A minibinder for the Brenneria chaperone CesT

The target, a Brenneria Tir chaperone family protein CesT, possibly one domain of it: MFHKIMFMLFKHYGIDVSSAPADGHDVYIMTVEQGLDIHFIGTQENYLNMVCVVSELEKETHHQILYDLLASNAFSPIHPVLVVGLEPQSNSVMLPTRQLLAELNSVEIFRLVEAFIDEVHALREWLRSAQSRSMRQYNDQKPHVVRPSSSSPLQPIFKQPLNT

The starting design, an 87-residue minibinder: RRDVSVYRLYFGRDDDDDDPGEFAVVTLVNADRGRVSVYIDRDDDFDDAVIVGTDTDDDVDLEDVADEVRRLAAEAFRIYFRLVLGL

The two are predicted to dock like this:
């Protein structure tokens, strides 16, 4: 089932993986752009796991950024559920998600993957802005009235309008 | 749509053999590229994934893909080998 879902997904991008050797591991990697690599892992029966490394944190990352990342995991009534994690060896922020294979079809896997990519971009942008703002505050003598972004680093996939 | 590249991961592990020294990364890219198999030394702690061999289709220039394959192999090891398999 995993390979059938992957075959349908990659056809949306014009890639035919039917010629791939059948004896490989149940892992595909789709590189969307330089440095955005989505790992599709089918080693757990009945599940698709997707994960992307979002960005590497600087060694002196402000604790508020870590707090806000953790707070974004507290509860989400929105599908899909995305869980932000930290890989401590590389100090990298990761975005994994898990889906039941039986609930996926050609349309749903494409929607899921496109939405996942959008969430990775949004999280990268949030982290870039938050780290840049944190670096300035660390180096300043006194805090100013400029407030760090307080919004959740994760956005509901089907909800967030642009600034109107 | 997006112009993506797709790779399939192959680790050359042998459950009947205690030789942990070889992995293979099987590269399958879009229709303009062939297959690349990259053999990586498992004993490397993956800060420096060491390629110990390659096998490619005739249409693939190894130097054109070597850096991308090395990066993806290192990332796949951290995610799949360490986090998923618990090694």
């Amino acid at each position: 089932m995993f390979h059938k879902i992957m075959f349908m997904l990659f056809k949306h991008y014009g890639i035919d993986v039917s010629s791939a050797p059948a004896d490989g591991h149940d892992v595909y990697i789709m590189t969307v752009e330089q440095g955005l690599d989505i790992h599709f892992i089918g080693t757990q029966e009945n599940y698709l796991n997707m994960v992307c490394v979002v960005s590497e944190l600087e060694k002196e990352t402000h604790h508020q950024i870590l707090y806000d990342l953790l707070a974004s995991n507290a509860f989400s009534p929105i599908h899909p559920v995305l869980v932000v994690g930290l890989e401590p060896q590389s100090n990298s922020v990761m975005l994994p998600t898990r889906q039941l294979l039986a609930e996926l079809n050609s349309v749903e896997i494409f929607r899921l993957v496109e939405a996942f990519i959008d969430e990775v971009h949004a999280l990268r942008e949030w982290l870039r802005s938050a780290q840049s703002r944190s670096m300035r505050q660390y180096n300043d003598q006194k805090p100013h009235v400029v407030r760090p972004s307080s919004s959740s680093p994760l956005q509901p996939i089907f909800k967030q309008p642009l600034n109107t | 749509r997006r112009d993506v590249s797709v790779y399939r991961l192959y680790f050359g592990r042998d459950d009947d053999d205690d030789d942990p020294g070889e992995f293979a990364v099987v590269t399958l890219v879009n229709a303009d590229r062939g297959r690349v198999s990259v053999y990586i030394d498992r004993d490397d702690d993956f800060d420096d994934a060491v390629i110990v061999g390659t096998d490619t289709d005739d249409d693939v220039d190894l130097e054109d893909v070597a850096d991308e394959v090395r990066r993806l192999a290192a990332e796949a090891f951290r995610i799949y080998f360490r986090l998923v398999l618990g090694l």

The binder's first strand pairs with the target strand running from Val27 to Thr31. Its N-terminal loop lies against target Tyr13 and Glu114, and its helix crosses the target's sheet near Asp37, His39 and Val53. All structures and binding outcomes here are computed, and none comes from an experiment. Each trial makes swaps in the baseline, the best binder so far.

The first trial, R1Q/E75K, is predicted to diminish binding, and the baseline stays. Binder Glu75 hydrogen-bonds to target His39 and rests against it and Val53, whereas lysine only brushes His39. That loss may outweigh relief from the like charge of target Asp37. The other swap removes a faint contact with target Phe110.

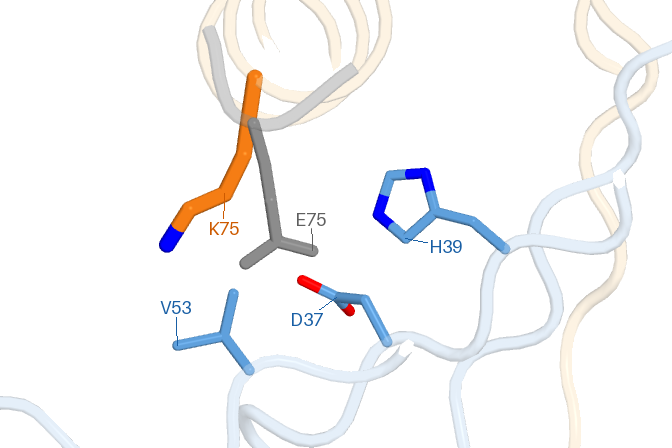
E75K near target Asp37, His39 and Val53, with the old side chain gray, the new one orange and the target's residues blue. Dashes in these pictures mark polar contacts in a single prediction; only those that persist from model to model count as bonds in the text.

S5D is predicted to boost binding and enters the baseline. Serine and aspartate make the same backbone hydrogen bond from the binder's first strand to target Thr31, so the contacts leave the gain unexplained.

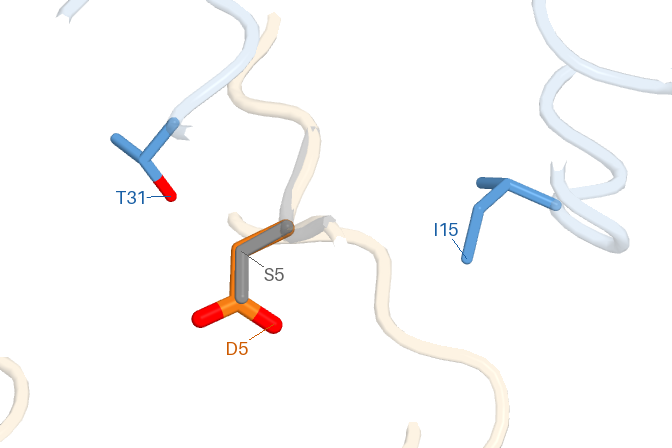
S5D beside target Ile15 and Thr31.

With L9F, predicted binding diminishes sharply, and the swap is dropped. Binder Leu9 pairs its backbone with target Val27 and lays its side chain against Val27 and Ile29. The variant has no reliably modelled placement, perhaps because a rigid ring cannot fit there while the strands stay paired.

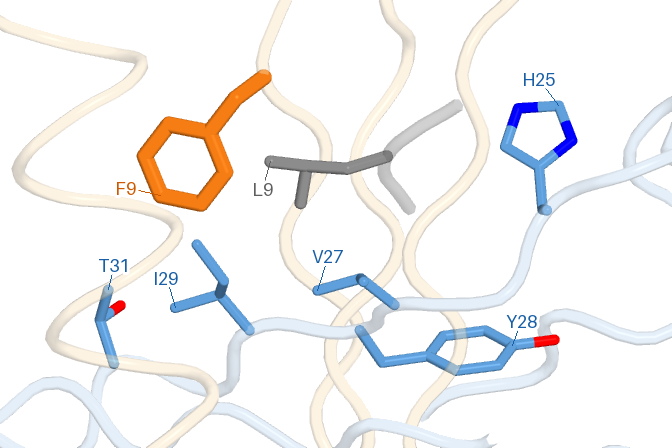
L9F laid onto the earlier pose, near target Val27 and Ile29.

A76Y/I79E is predicted to diminish binding and is set aside. In the binder's helix, Tyr76 reaches target Val27, where alanine only grazed Ile29 and His39. Glu79, however, gives up isoleucine's packing against target His39 and Val51 and scarcely meets Glu87. A carboxylate plausibly suits that largely nonpolar patch poorly, though either swap could be responsible.

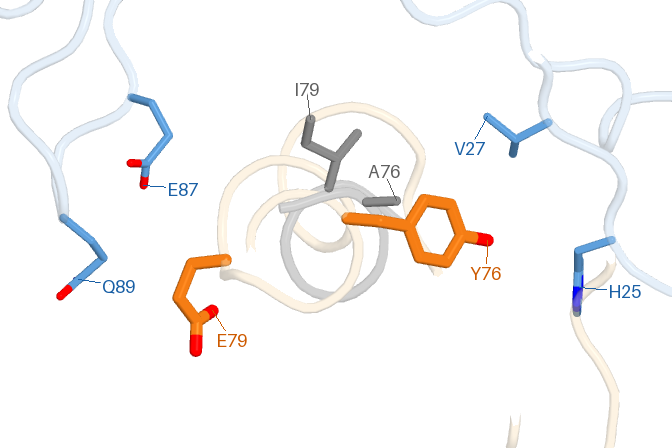
A76Y/I79E near target Val27 and Glu87, with the old binder laid onto the new pose.

For Y7F/R8K, the prediction is diminished binding, so the baseline holds. Binder Phe7 preserves tyrosine's backbone bond to target Ile29 and its contact with Thr31. Binder Arg8 bonds to the backbone of target Val17 and Ala20 and touches Ala20, Ala22, His25 and Tyr28, while lysine bonds to Pro21 and keeps only the Tyr28 packing. These differences do not establish which swap matters.

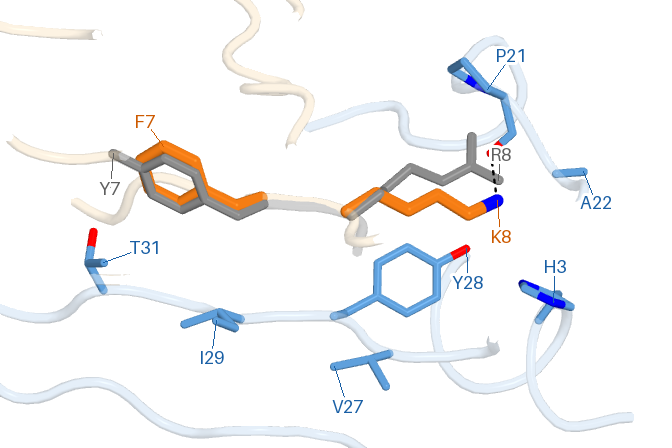
Y7F/R8K near target Pro21, Tyr28, Ile29 and Thr31.

V4L/L9K is predicted to diminish binding greatly and is discarded. Binder Val4 nestles against target Tyr13 and Met30, and Leu9 against Val27 and Ile29, but the variant finds no convincing position. Burying a charge between the latter two nonpolar side chains is probably costly, and the larger residue at position 4 may contribute.

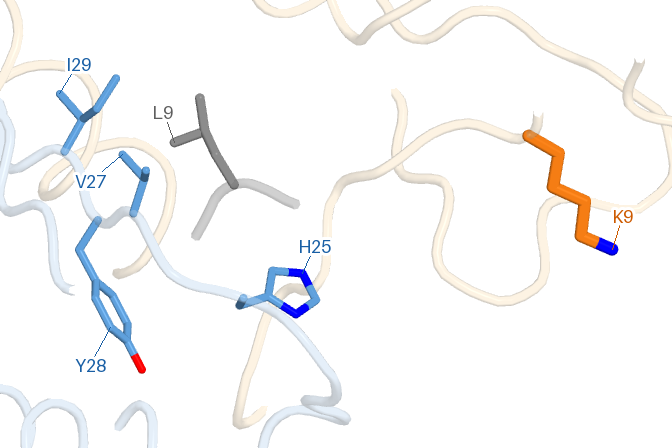
L9K laid onto the earlier pose, near target Val27 and Ile29.

A large drop in predicted binding follows F11L/A76M, and neither swap is kept. Binder Phe11 skims target Val27, while leucine makes no lasting contact. Binder Met76, like alanine, only grazes target His39. Such small differences do not explain the outcome, which might instead reflect the binder's internal packing.

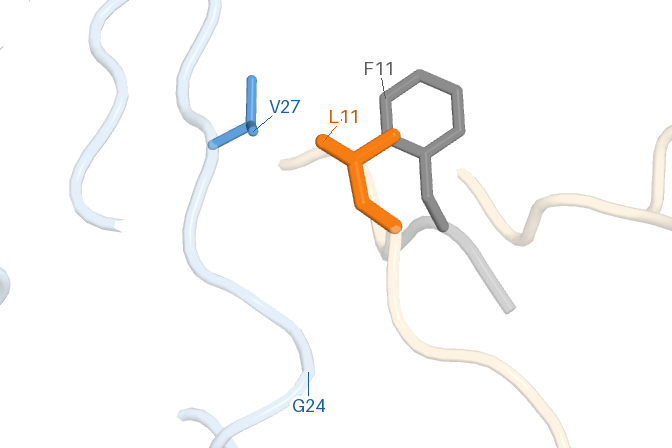
F11L near target Gly24 and Val27.

R2Q/F11M is also predicted to diminish binding steeply, leaving the baseline unchanged. Binder Arg2 forms salt bridges with target Glu114 and Asp118 and lies along Tyr13 and Ile117, while Phe11 touches Val27 lightly. The variant cannot be placed with confidence. Neutral glutamine cannot form salt bridges, a likely cause, although the second swap clouds the comparison.

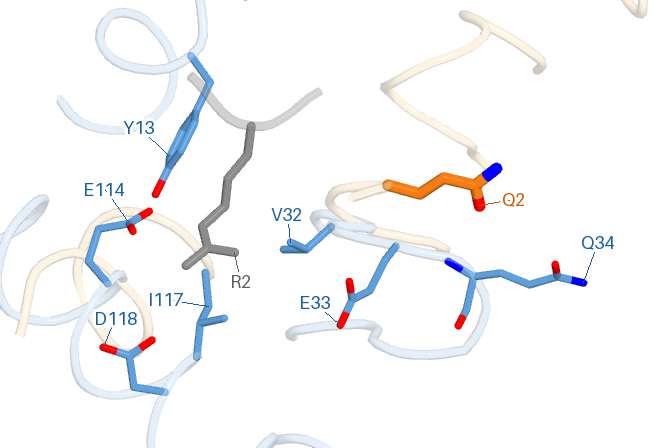
R2Q laid onto the earlier pose, near target Tyr13, Glu114, Ile117 and Asp118.

R2S alone is predicted to diminish binding severely and is rejected. Again no dependable complex emerges, and this time binder position 2 is isolated. Serine lacks both the charge to pair with target Glu114 and Asp118 and the length to cover Tyr13 and Ile117, which suggests that arginine anchors this end of the binder.

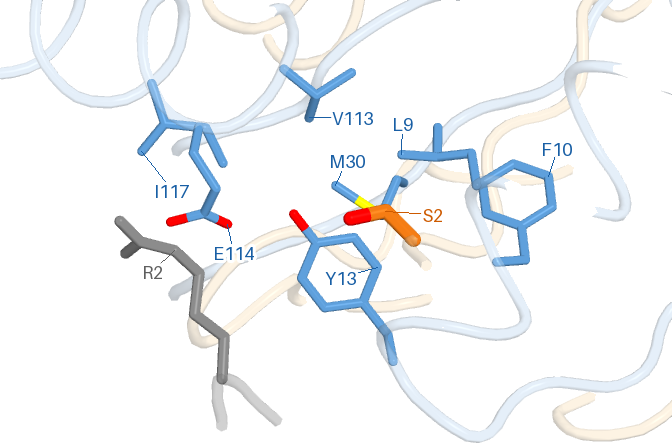
R2S laid onto the earlier pose, near target Tyr13, Glu114 and Ile117.

Under V4M/I79S, predicted binding is much diminished, and the baseline remains. The swaps alter two nonpolar contacts, binder Val4 on target Tyr13 and Met30, and binder Ile79 on target His39 and Val51. The variant's placement is uncertain. Methionine may crowd the first site, or small, polar serine may leave the second uncovered.

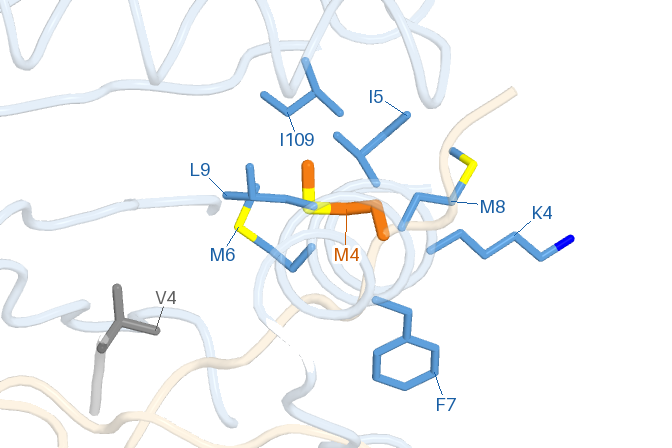
V4M laid onto the earlier pose, with target Met6, Phe7 and Ile109 among the residues drawn.

R8A/L9I is predicted to boost binding, and both swaps join the baseline. Binder Ala8 still touches target His25 and Tyr28, so arginine's hydrogen bonds appear dispensable. Binder Ile9 retains leucine's contacts with target Val27 and Ile29, and its branched shape generally favors strands. Elsewhere, binder Arg35 gains a bond to target Asp16's backbone, Arg78 a salt bridge with target Glu87, and Val84 a contact with target Thr43. Neither swap can take sole credit.

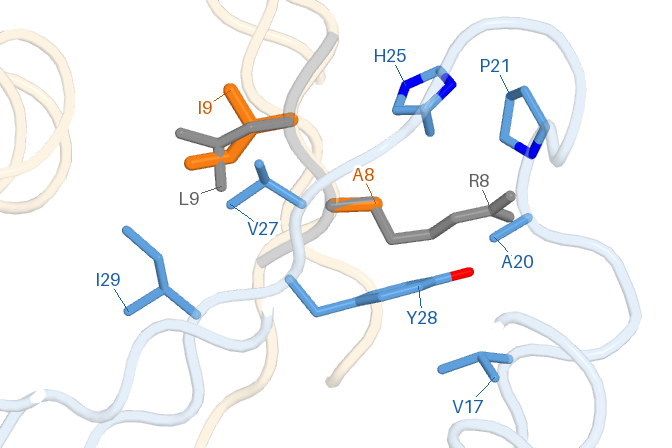
R8A/L9I near target His25, Val27, Tyr28 and Ile29.

The pair V29I/A76G is predicted to diminish binding markedly and is not retained. On the binder's second strand, position 29 keeps its contact with target Val17 but trades Ala20 for Ile15. Binder Gly76 barely reaches target His39. Glycine tends to destabilize helices, which may matter more than these modest shifts.

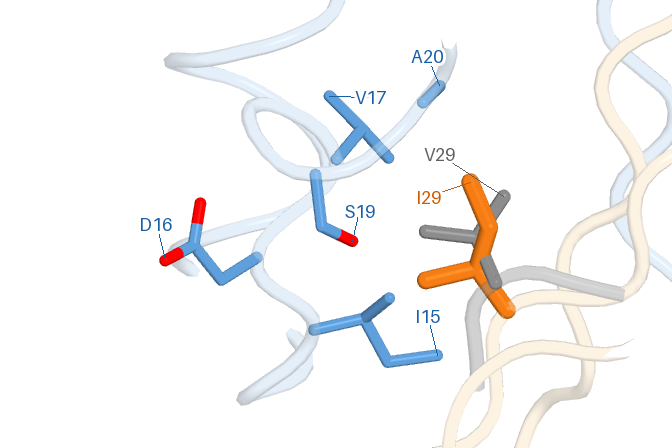
V29I near target Ile15, Val17 and Ala20.

Y10E/R78N is predicted to boost binding and becomes the baseline. Binder Glu10 keeps tyrosine's contact with target His25 but loses Gly24. Binder Asn78 merely brushes target Glu87, with which arginine formed a salt bridge. The contacts do not account for the gain, though that bridge is evidently not essential.

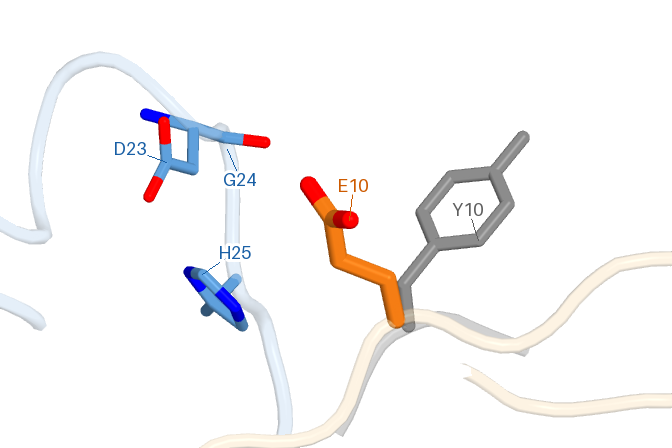
Y10E beside target Asp23, Gly24 and His25.

S37T/I79F strongly diminishes predicted binding and is left behind. Neither residue at binder position 37 holds a target contact. Binder Phe79 meets target His39, Val51 and Met94, as isoleucine does, but its helix neighbors Glu75, Arg82 and Leu83 lose target Val53, Gln89 and Met94, respectively. The bulkier ring may shift the helix.

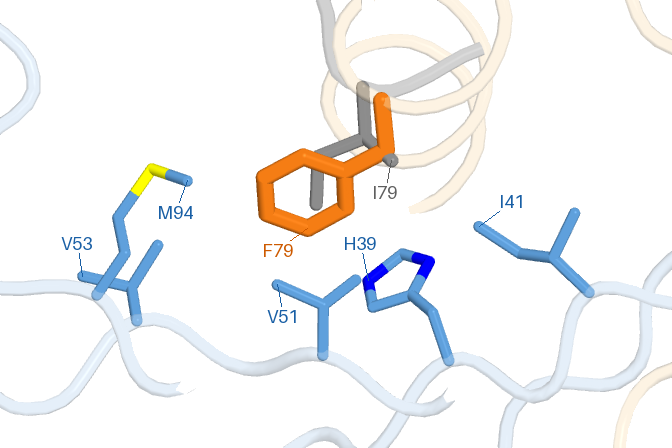
I79F among target His39, Val51, Val53 and Met94.

V29I/S37T is predicted to diminish binding, and the baseline stands. Binder position 29 touches target Ile15 and Val17 before and after, and position 37 stays out of contact, so the interface offers no explanation. Each swap accompanied a larger loss earlier, hinting that A76G and I79F added costs of their own.

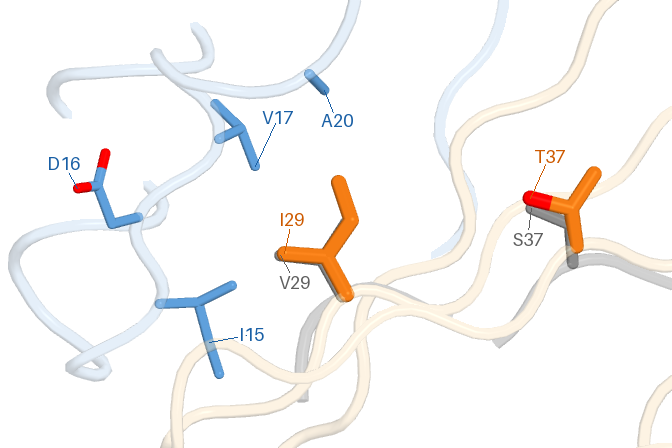
V29I/S37T, with target Ile15, Val17 and Ala20.

The best design carries S5D/R8A/L9I/Y10E/R78N. It has a confidently modelled interface and is predicted to bind far better than the start.

Its sequence: RRDVDVYAIEFGRDDDDDDPGEFAVVTLVNADRGRVSVYIDRDDDFDDAVIVGTDTDDDVDLEDVADEVRRLAAEAFNIYFRLVLGL

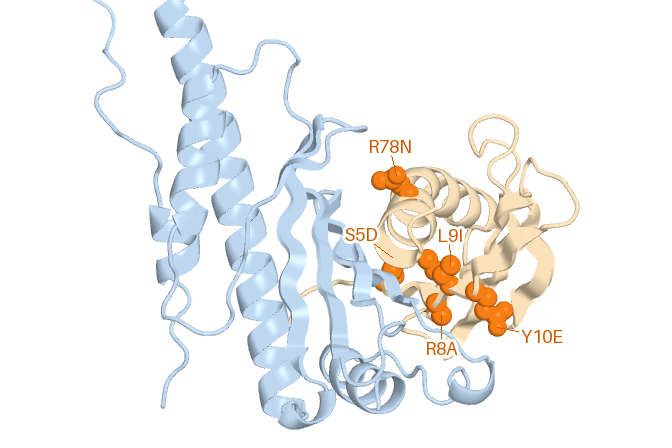
The whole final complex, with the target pale blue, the binder pale orange and side chains that differ from the start as orange spheres.

Against this target, the predictions favor a binder strand paired through positions 5, 7 and 9 with target Thr31, Ile29 and Val27. Position 9 suits a branched aliphatic side chain, rather than a ring or, probably, a charge. Position 2 calls for arginine, which spans target Tyr13 and Ile117 and pairs with Glu114. Aspartate is favored over serine at position 5, and neither arginine at 8 or 78 nor tyrosine at 10 is required.

On evidence from paired swaps only, the predictions also favor keeping binder Val4 against target Tyr13 and Met30, Glu75 against target Val53, and Ile79 against target His39, Val51 and Met94. Polar or aromatic replacements at 79 are best avoided, as are changes to binder Phe11 and Ala76, despite their light contact with the target.